Design review of a nanobody against a Lokiarchaeota thiamine-phosphate synthase

The starting design was a 118-residue nanobody, modelled against a largely hydrophobic helical patch on the secondary thiamine-phosphate synthase enzyme of Candidatus Lokiarchaeota, with a strand and a long loop bordering the site. All structures and outcomes here came from computation, and none was measured.

Target sequence: MFEEFRVKTPEREVLLEITNEIRKIVRNSGINKGVCRVFVPHTTAGITINENADPSVMKDISNYLNKLIPKGGSLGYSFRHMEGNSDAHIKCSLTGHSLELLIHEGRLMLGTWQGVMFAEYDGPRNRKVLVQIQGEFN

Starting nanobody: EVQLVESGGGLVQPGRSLTLSCAASGFTSGINLMGWYRQAPGKQRELVAAIILGEIIYADSVKGRFTISRDNAKNSIYLQMNSLRPEDTALYYCAALNKENGAINIYWGQGTQVTVSS

Here is the predicted structure of the unmutated complex.
Amino acid sequence: MFEEFRVKTPEREVLLEITNEIRKIVRNSGINKGVCRVFVPHTTAGITINENADPSVMKDISNYLNKLIPKGGSLGYSFRHMEGNSDAHIKCSLTGHSLELLIHEGRLMLGTWQGVMFAEYDGPRNRKVLVQIQGEFN
Amino acid sequence: EVQLVESGGGLVQPGRSLTLSCAASGFTSGINLMGWYRQAPGKQRELVAAIILGEIIYADSVKGRFTISRDNAKNSIYLQMNSLRPEDTALYYCAALNKENGAINIYWGQGTQVTVSS
């Protein structure tokens, strides 16, 4: 099963929770046991799992990433593509572009405080998320 | 427990050299970023030099004077600081980032002071 949806990102850099969109796709699939693969087909946005119980965690992660990898122009490294977004490409490479999630008893097997976070590094944009589900029906 | 321990700071005269060391311990997965950052009094913390996914990055203000290196066997990075200037006076921090179980983790050391003055 293959699904696509869009995420509108409101800022240049933001982590947005998309867990419920993925849960809806898993429920609608009818798959009882299997794998949910999530793929972000962009070079300046990624996907990760982190805490969803406290919104400040996502903001803290974004702030710390900016301290580690500042916006372009201040980097002496010779990335020559786009001076304003070299940091976004690096952050995307560190974050990664795919997740593999387990489905058991028709549910995503996420921990109580785990959420799936879409990581935007060069927004605002309308981004794609691809979801592939493979497994067994009831 | 993850720890980053900086050493090698001190008081030096302008034009002289120092080598900073940062030893990383407690990591159970590979380290994707290790780098040196500095904070002068009243200023924001800034990147000095980093090794990110095998690639070396320098701030423009230190390029040609500072050299970052890594010893993968010891999980350590070094900063060779040559031709030091009073403007290099700051608290120098080691930082590391790893990815574990799909999550990004960021760690900071406590810092080592570098003071450049006559």
């Amino acid at each position: 099963m293959f699904e696509e949806f869009r995420v509108k990102t409101p800022e240049r850099e933001v982590l947005l929770e998309i867990t419920n969109e993925i849960r809806k796709i898993v429920r609608n699939s009818g798959i009882n046991k299997g794998v949910c693969r999530v793929f972000v087909p962009h070079t300046t946005a990624g996907i990760t799992i982190n805490e969803n119980a406290d919104p400040s965690v996502m903001k803290d992660i974004s702030n710390y990433l900016n301290k580690l990898i500042p916006k372009g122009g201040s980097l002496g490294y010779s990335f020559r593509h786009m001076e304003g977004n070299s940091d976004a490409h690096i952050k995307c490479s560190l974050t990664g572009h795919s997740l593999e999630l387990l489905i058991h008893e028709g549910r995503l097997m996420l921990g109580t405080w785990q959420g799936v976070m879409f990581a935007e590094y060069d927004g605002p944009r309308n981004r794609k998320v691809l979801v592939q589900i493979q497994g067994e029906f009831n | 427990e993850v720890q980053l321990v900086e050493s090698g700071g001190g008081l030096v005269q302008p034009g002289r050299s120092l080598t900073l060391s940062c030893a990383a311990s407690g990591f159970t997965s590979g380290i994707n970023l290790m780098g040196w950052y500095r904070q002068a009094p009243g200023k924001q913390r800034e990147l000095v030099a980093a090794i990110i996914l095998g690639e070396i990055i320098y701030a423009d203000s230190v390029k040609g004077r500072f050299t970052i290196s890594r010893d993968n066997a010891k999980n350590s990075i070094y900063l060779q600081m040559n031709s030091l200037r009073p403007e290099d006076t700051a608290l120098y921090y080691c930082a590391a980032l790893n990815k574990e179980n799909g999550a990004i983790n960021i760690y900071w050391g406590q810092g080592t002071q570098v003071t450049v003055s006559s």

Numbering is sequential along each chain, with no antibody scheme applied. The binder's Leu33, Tyr37, Leu97, Ile106 and Trp108 gathered around target Leu68, while its Ile52, Leu53 and Leu97 met target Leu94 on another helix. In CDR3, Lys99 hydrogen-bonded to the backbone of target Thr95, and the backbone of Gly102 bonded to the target strand at Thr48 and Ile49. In CDR2, Glu55 and Ile57 rested against Tyr77 of the target loop. Each candidate was made from, and compared with, the current lead, initially this design. All replacements were in the binder.

The Ala59→Lys + Leu97→Phe candidate was predicted to be a better binder than the starting design. Ala59 had only grazed target Ser74, whereas lysine lay against target Tyr77. Phe97 kept the leucine's contacts with target Leu68 and Leu94 and also reached Leu65, plausibly filling the space between the helices more fully. Binder Leu47 and Asp60 gained backbone hydrogen bonds to the target loop as well. Neither replacement could be credited alone, and both were carried forward.

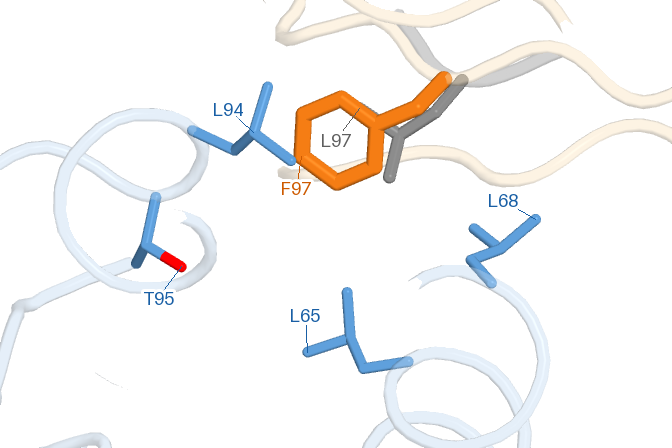
Leu97→Phe beside target Leu65, Leu68, Leu94 and Thr95, with the old side chain in gray, the new one in orange and the target residues in blue. Only one of the repeated predictions is pictured each time, with dashes for its possible hydrogen bonds; the discussion ignores those that don't recur across predictions.

For Leu33→Ile + Lys99→Ser, the predicted call was greatly reduced binding, and the current lead stood. Leu33 had touched target Leu68 and Ile69, and Lys99 had bonded to the backbone of target Thr95. The candidate could not be placed reliably, so its new contacts were unknown. Serine may have been too short for that bond, or the branching of isoleucine may have fitted poorly.

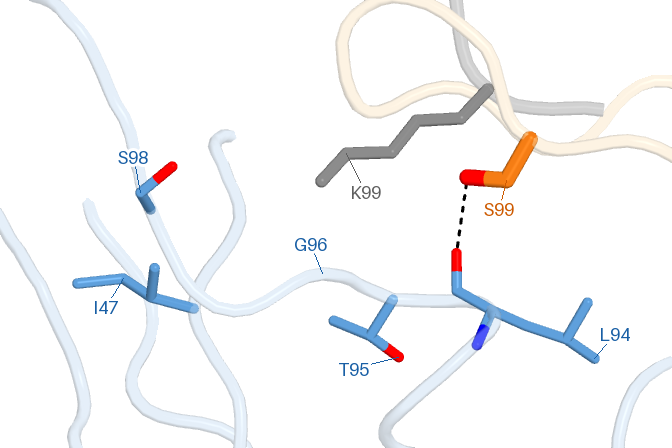
Lys99→Ser with target Ile47, Leu94, Thr95 and Gly96.

The Leu33→Tyr + Asn101→Leu replacements sharply lowered predicted affinity and were dropped. Asn101 had made only glancing contact with target Ile49, while Leu33 sat against the hydrophobic patch. No dependable pose emerged. A large ring with a polar tip might have crowded target Leu68 and Ile69, though the change at 101 could also have disturbed CDR3.

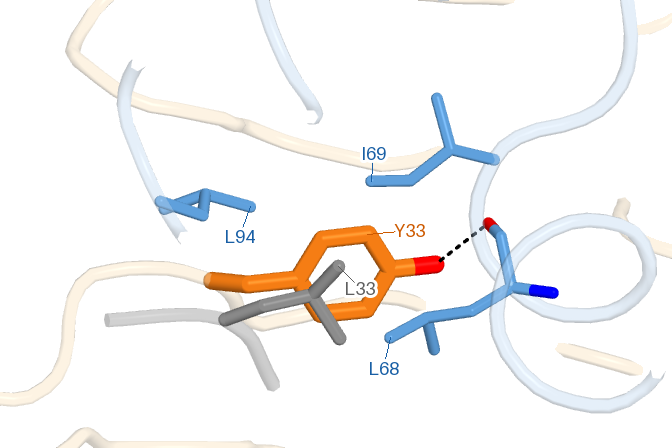
Leu33→Tyr with target Leu68, Ile69 and Leu94.

After Ile57→Gln + Lys99→Leu, expected affinity was much lower than that of the current lead. In that lead, Ile57 lay against target Phe79, a ring that a polar amide would probably suit less well. Leucine at 99 had no side-chain donor to offer the backbone of target Thr95. Either loss could have mattered, but the placement was too uncertain to tell.

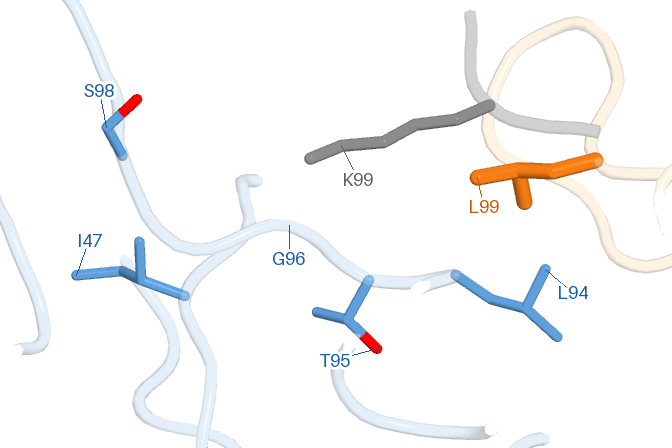
Lys99→Leu with target Ile47, Leu94, Thr95 and Gly96.

Asn32→Arg + Ile57→Met was computed to be strongly favorable. Asn32 had scarcely reached target Leu94, but arginine lay against it and hydrogen-bonded to its backbone, a dual role suited to a long aliphatic stem ending in donors. Met57 preserved the nonpolar contact with target Phe79. Elsewhere, binder Asp60 and Lys99 gained bonds to the backbones of target Tyr77 and Ile47, respectively. The two replacements were not tested separately, and this candidate became the current lead.

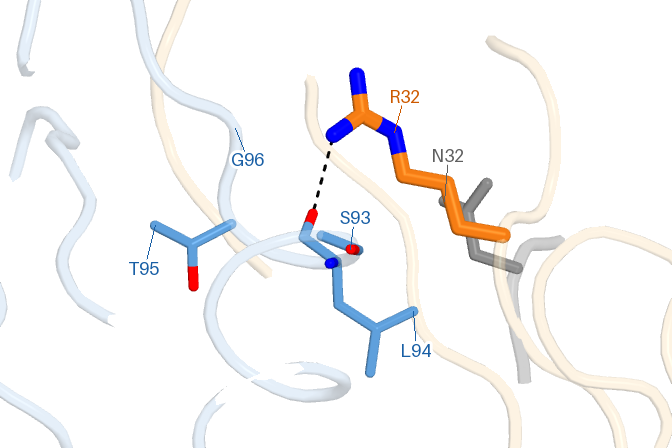
Asn32→Arg with target Ser93, Leu94, Thr95 and Gly96.

The Asn101→Met + Ile104→Gln candidate was modelled as a far worse binder than the current lead. Position 101 stayed at the fringe of target Ile49. Ile104 had touched target Ile61 and Thr95 and bonded through its backbone to target Thr48. Glutamine instead leaned on Thr48 and hydrogen-bonded to Thr95. That new bond may have been poor compensation for the lost backbone bond and hydrophobic packing.

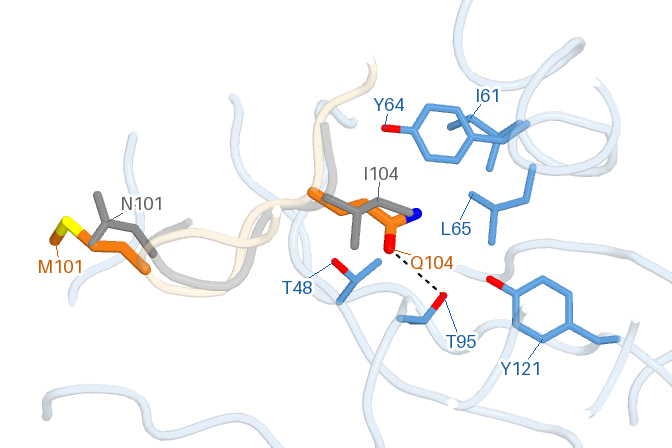
Ile104→Gln and Asn101→Met with target Thr48, Ile61, Tyr64, Leu65, Thr95 and Tyr121.

For Lys59→Val + Phe97→Met, the prediction was a large loss of binding, so neither was kept. Valine still met target Tyr77, but neighboring binder Asp60 lost hydrogen bonds to target Tyr77 and Ser78. Methionine held target Leu65 and Leu94 while giving up Leu68. The grip on both the loop and the helices appeared to have loosened.

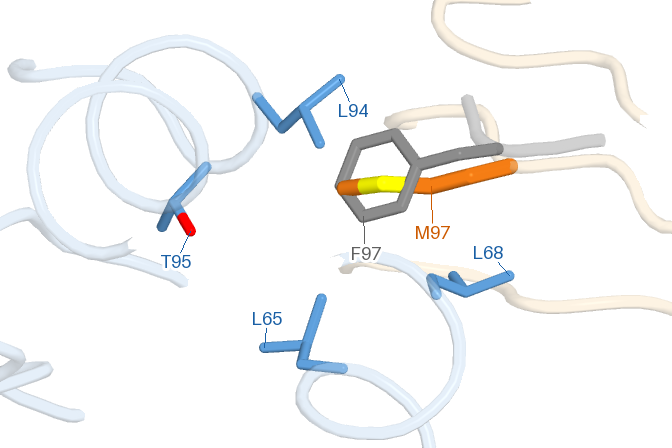
Phe97→Met with target Leu65, Leu68, Leu94 and Thr95.

The Phe97→Tyr + Ile106→Thr replacements cut predicted affinity severely, leaving the current lead in place. Phe97 had sat among the target leucines, and Ile106 against target Tyr64, Leu65 and Leu68. Each replacement brought a hydroxyl to this greasy surface, where burial without a partner would be costly. That remained an inference, since no trustworthy complex was obtained.

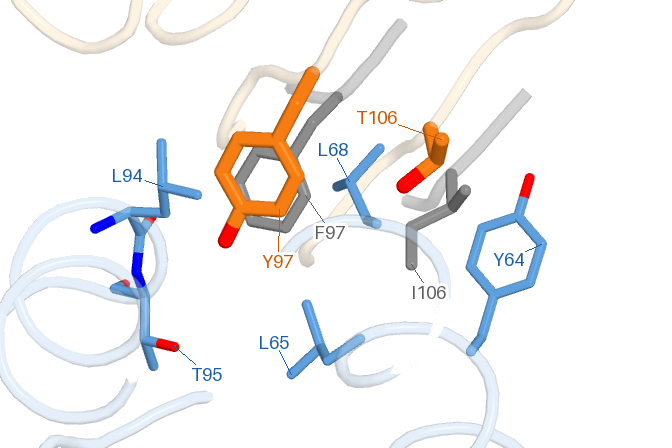
Phe97→Tyr and Ile106→Thr with target Tyr64, Leu65, Leu68 and Leu94.

After Leu33→Phe + Gly102→Leu, computed affinity was far lower, and the candidate was set aside. In the current lead, Leu33 touched target Leu94, and the Gly102 backbone bonded to target Thr48 and Ile49. Glycine allows close approach and unusual backbone angles, so a side chain may have prevented that pairing. With the binding mode unresolved, the larger ring at 33 was also a suspect.

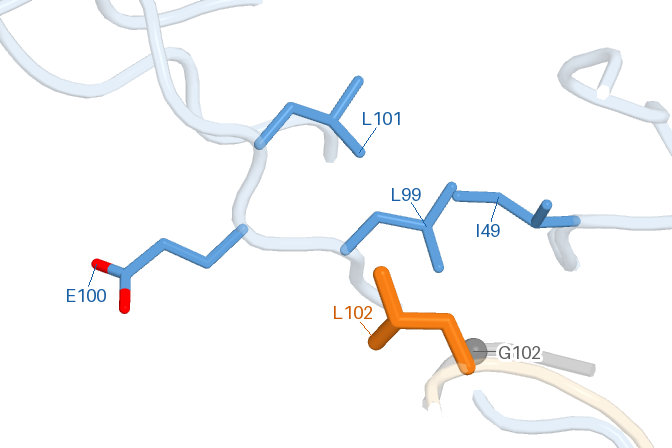
Gly102→Leu with target Ile49, Leu99, Glu100 and Leu101.

The Ala95→Trp + Gly102→Thr candidate was predicted to bind much more weakly than the current lead. Binder Ala95 had only brushed target Leu68, and there may have been no room for tryptophan. Threonine, branched next to the backbone, could have obstructed the bonds to the target strand. No reliable pose was available to distinguish these explanations.

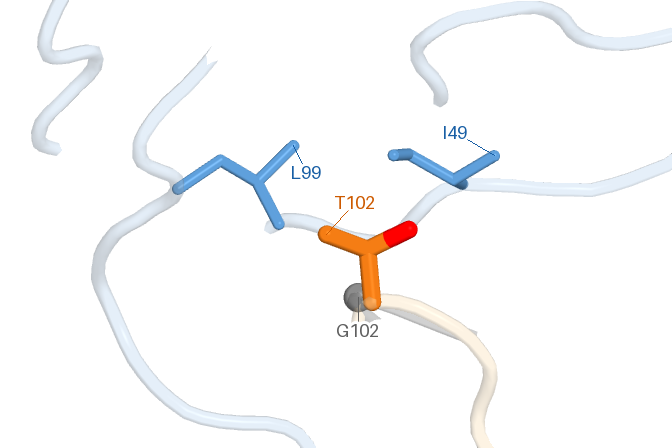
Gly102→Thr laid onto the earlier design's pose, with target Ile49 and Leu99.

For Lys99→Phe + Gly102→Leu, the predicted call was a steep fall in binding, and the current lead stayed. Lys99 had bonded to the backbones of target Ile47 and Thr95, which a phenyl ring cannot do, and the glycine beside the strand was again removed. The new contacts could not be established. Every candidate lacking Gly102 fared badly, although each carried a second replacement.

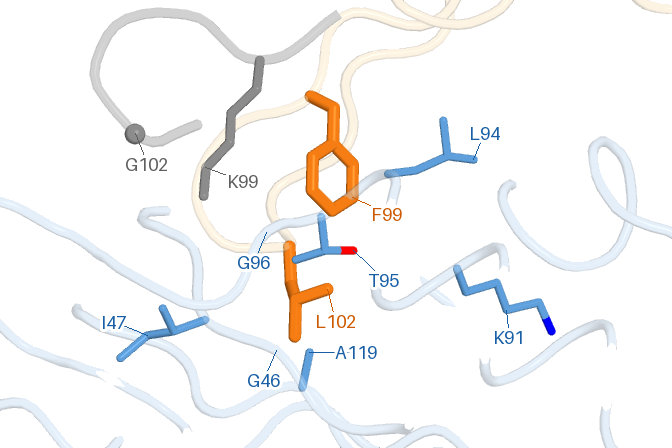
Lys99→Phe and Gly102→Leu laid onto the earlier design's pose, with target Ile47, Lys91, Leu94 and Thr95.

The Lys59→Tyr + Ile106→Trp replacements greatly reduced modelled affinity and were not retained. Position 59 moved from target Tyr77 to Leu75, and binder Asp60 lost its bonds to the backbones of target Gly76 and Tyr77. Trp106 kept target Tyr64 and reached Ile61, but left Leu65 and Leu68. The larger rings seemed to redirect contacts away from useful partners.

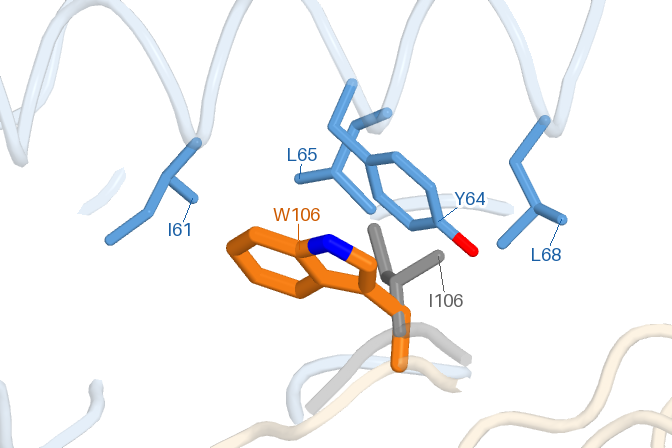
Ile106→Trp with target Ile61, Tyr64, Leu65 and Leu68.

After Tyr58→Leu + Lys99→Asn, predicted affinity was higher, and this candidate became the current lead. Tyr58 had hardly touched target Tyr77, whereas Leu58 formed a backbone-to-backbone bond with target Ser78, suggesting a shift in how CDR2 sat. Asn99 bonded to the backbones of target Leu94 and Thr95, in place of Ile47 and Thr95, so a neutral amide could evidently serve here. Binder Ile52 and Glu55 gained contact with target Phe79, although some interactions were lost, including the backbone bond from binder Ile104 to target Thr48. The gain belonged to the pair.

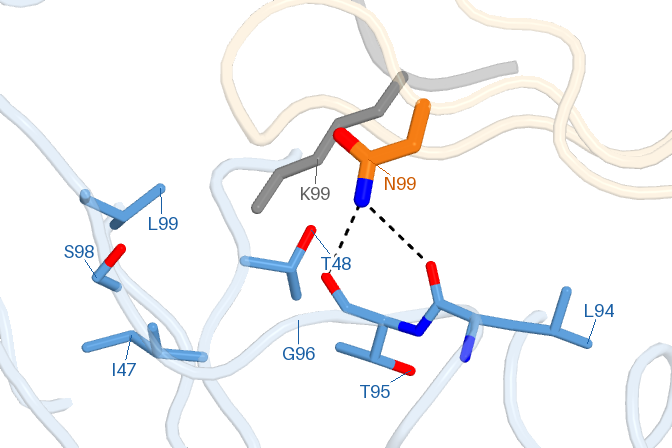
Lys99→Asn with target Ile47, Thr48, Leu94, Thr95 and Gly96.

Ile56→Asn + Leu58→Gln was strongly unfavorable in the prediction and was discarded. Position 56 remained marginal to the target loop, and Gln58 kept the backbone bond to target Ser78, so the direct contacts did not explain the size of the drop. An indirect effect was possible, since binder Ile52, Met57 and Asp60 lost interactions with target Phe79, Ser74 and Ser78, respectively.

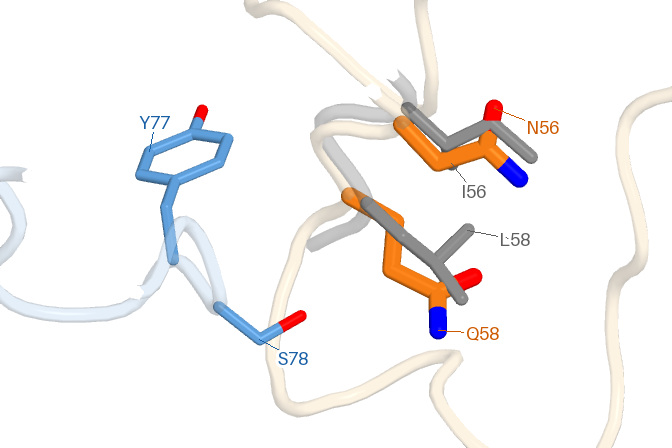
Leu58→Gln and Ile56→Asn with target Tyr77 and Ser78.

The Leu53→Ile + Ile104→Leu candidate was expected to be a far poorer binder than the current lead. Leu53 had rested on target Ser93, while Ile104 lay against target Thr48 and bonded through its backbone to target Asn50. Both replacements merely moved a branch point, yet no convincing pose resulted. Shape, beyond hydrophobicity, probably mattered at one or both sites.

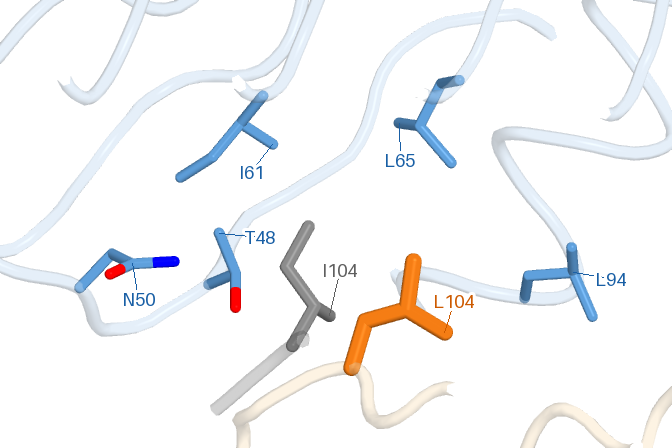
Ile104→Leu with target Thr48, Asn50, Ile61, Leu65 and Leu94.

For Leu33→Phe + Glu55→Asp, the computed result was much weaker binding, and the current lead was unchanged. Glu55 had lain along target Phe79 and His81, which the shorter aspartate might not reach. Phenylalanine may have crowded target Leu94, in keeping with the poor showing of every candidate that altered the shape of residue 33. The complex was too uncertain to apportion the loss.

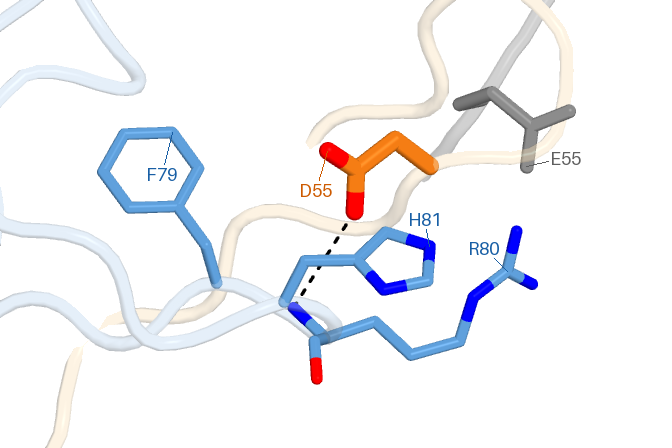
Glu55→Asp with target Phe79, Arg80 and His81.

The Leu53→Asp + Phe97→Leu replacements lowered predicted affinity by a wide margin and were rejected. Aspartate kept only a faint contact with target Ser93 and put a charge near target Leu94. Returning to leucine at 97 gave up target Leu65. Binder Arg32 also lost its bond to the backbone of target Leu94, and binder Leu33 its packing on that residue, suggesting a wider loosening around the helix.

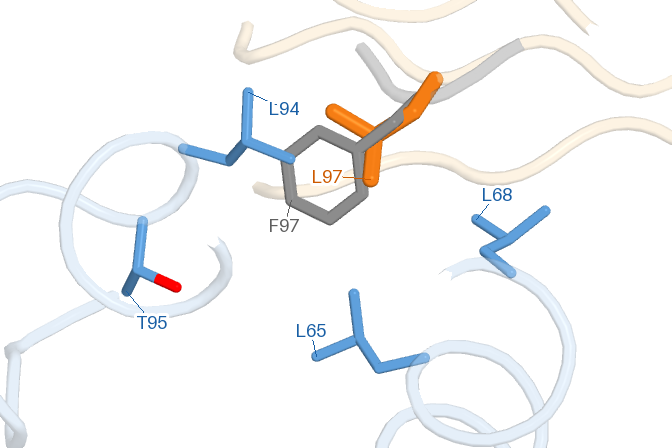
Phe97→Leu with target Leu65, Leu68, Leu94 and Thr95.

The best design overall carried Asn32→Arg + Ile57→Met + Tyr58→Leu + Ala59→Lys + Leu97→Phe + Lys99→Asn. It was predicted to bind far better than the start, and its interface was modelled with confidence.

Final nanobody: EVQLVESGGGLVQPGRSLTLSCAASGFTSGIRLMGWYRQAPGKQRELVAAIILGEIMLKDSVKGRFTISRDNAKNSIYLQMNSLRPEDTALYYCAAFNNENGAINIYWGQGTQVTVSS

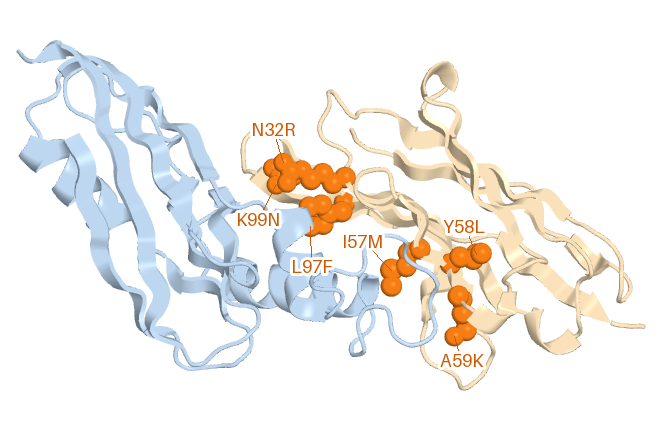
The whole final complex, with the target in pale blue, the binder in pale orange and the side chains that differ from the start as orange spheres.

Because replacements always came in pairs, the preferences at single positions remained inferences. On the helices, the predictions favored closely fitted nonpolar side chains over target Leu65, Leu68 and Leu94. The binder's Phe97 spanned these, supported by Leu33, Ile52 and Ile106 and by framework Tyr37 and Trp108. At the target backbone around Leu94 and Thr95, they favored hydrogen-bond donors with suitable reach, namely arginine at binder position 32 and asparagine or lysine at 99.

Along the target strand, the favored binder kept Gly102 and Ile104, both bonding through their backbones. Along the target loop, it set Glu55, Met57 and Lys59 against the rings of target Tyr77, Phe79 and His81, with binder Leu58 and Asp60 supplying hydrogen bonds. The predictions disfavored candidates that put a side chain at 102, reshaped 33, 53 or 104, placed serine or a nonpolar residue at 99, added hydroxyls at 97 and 106, removed the ring at 97, or put large aromatics at 59 and 106.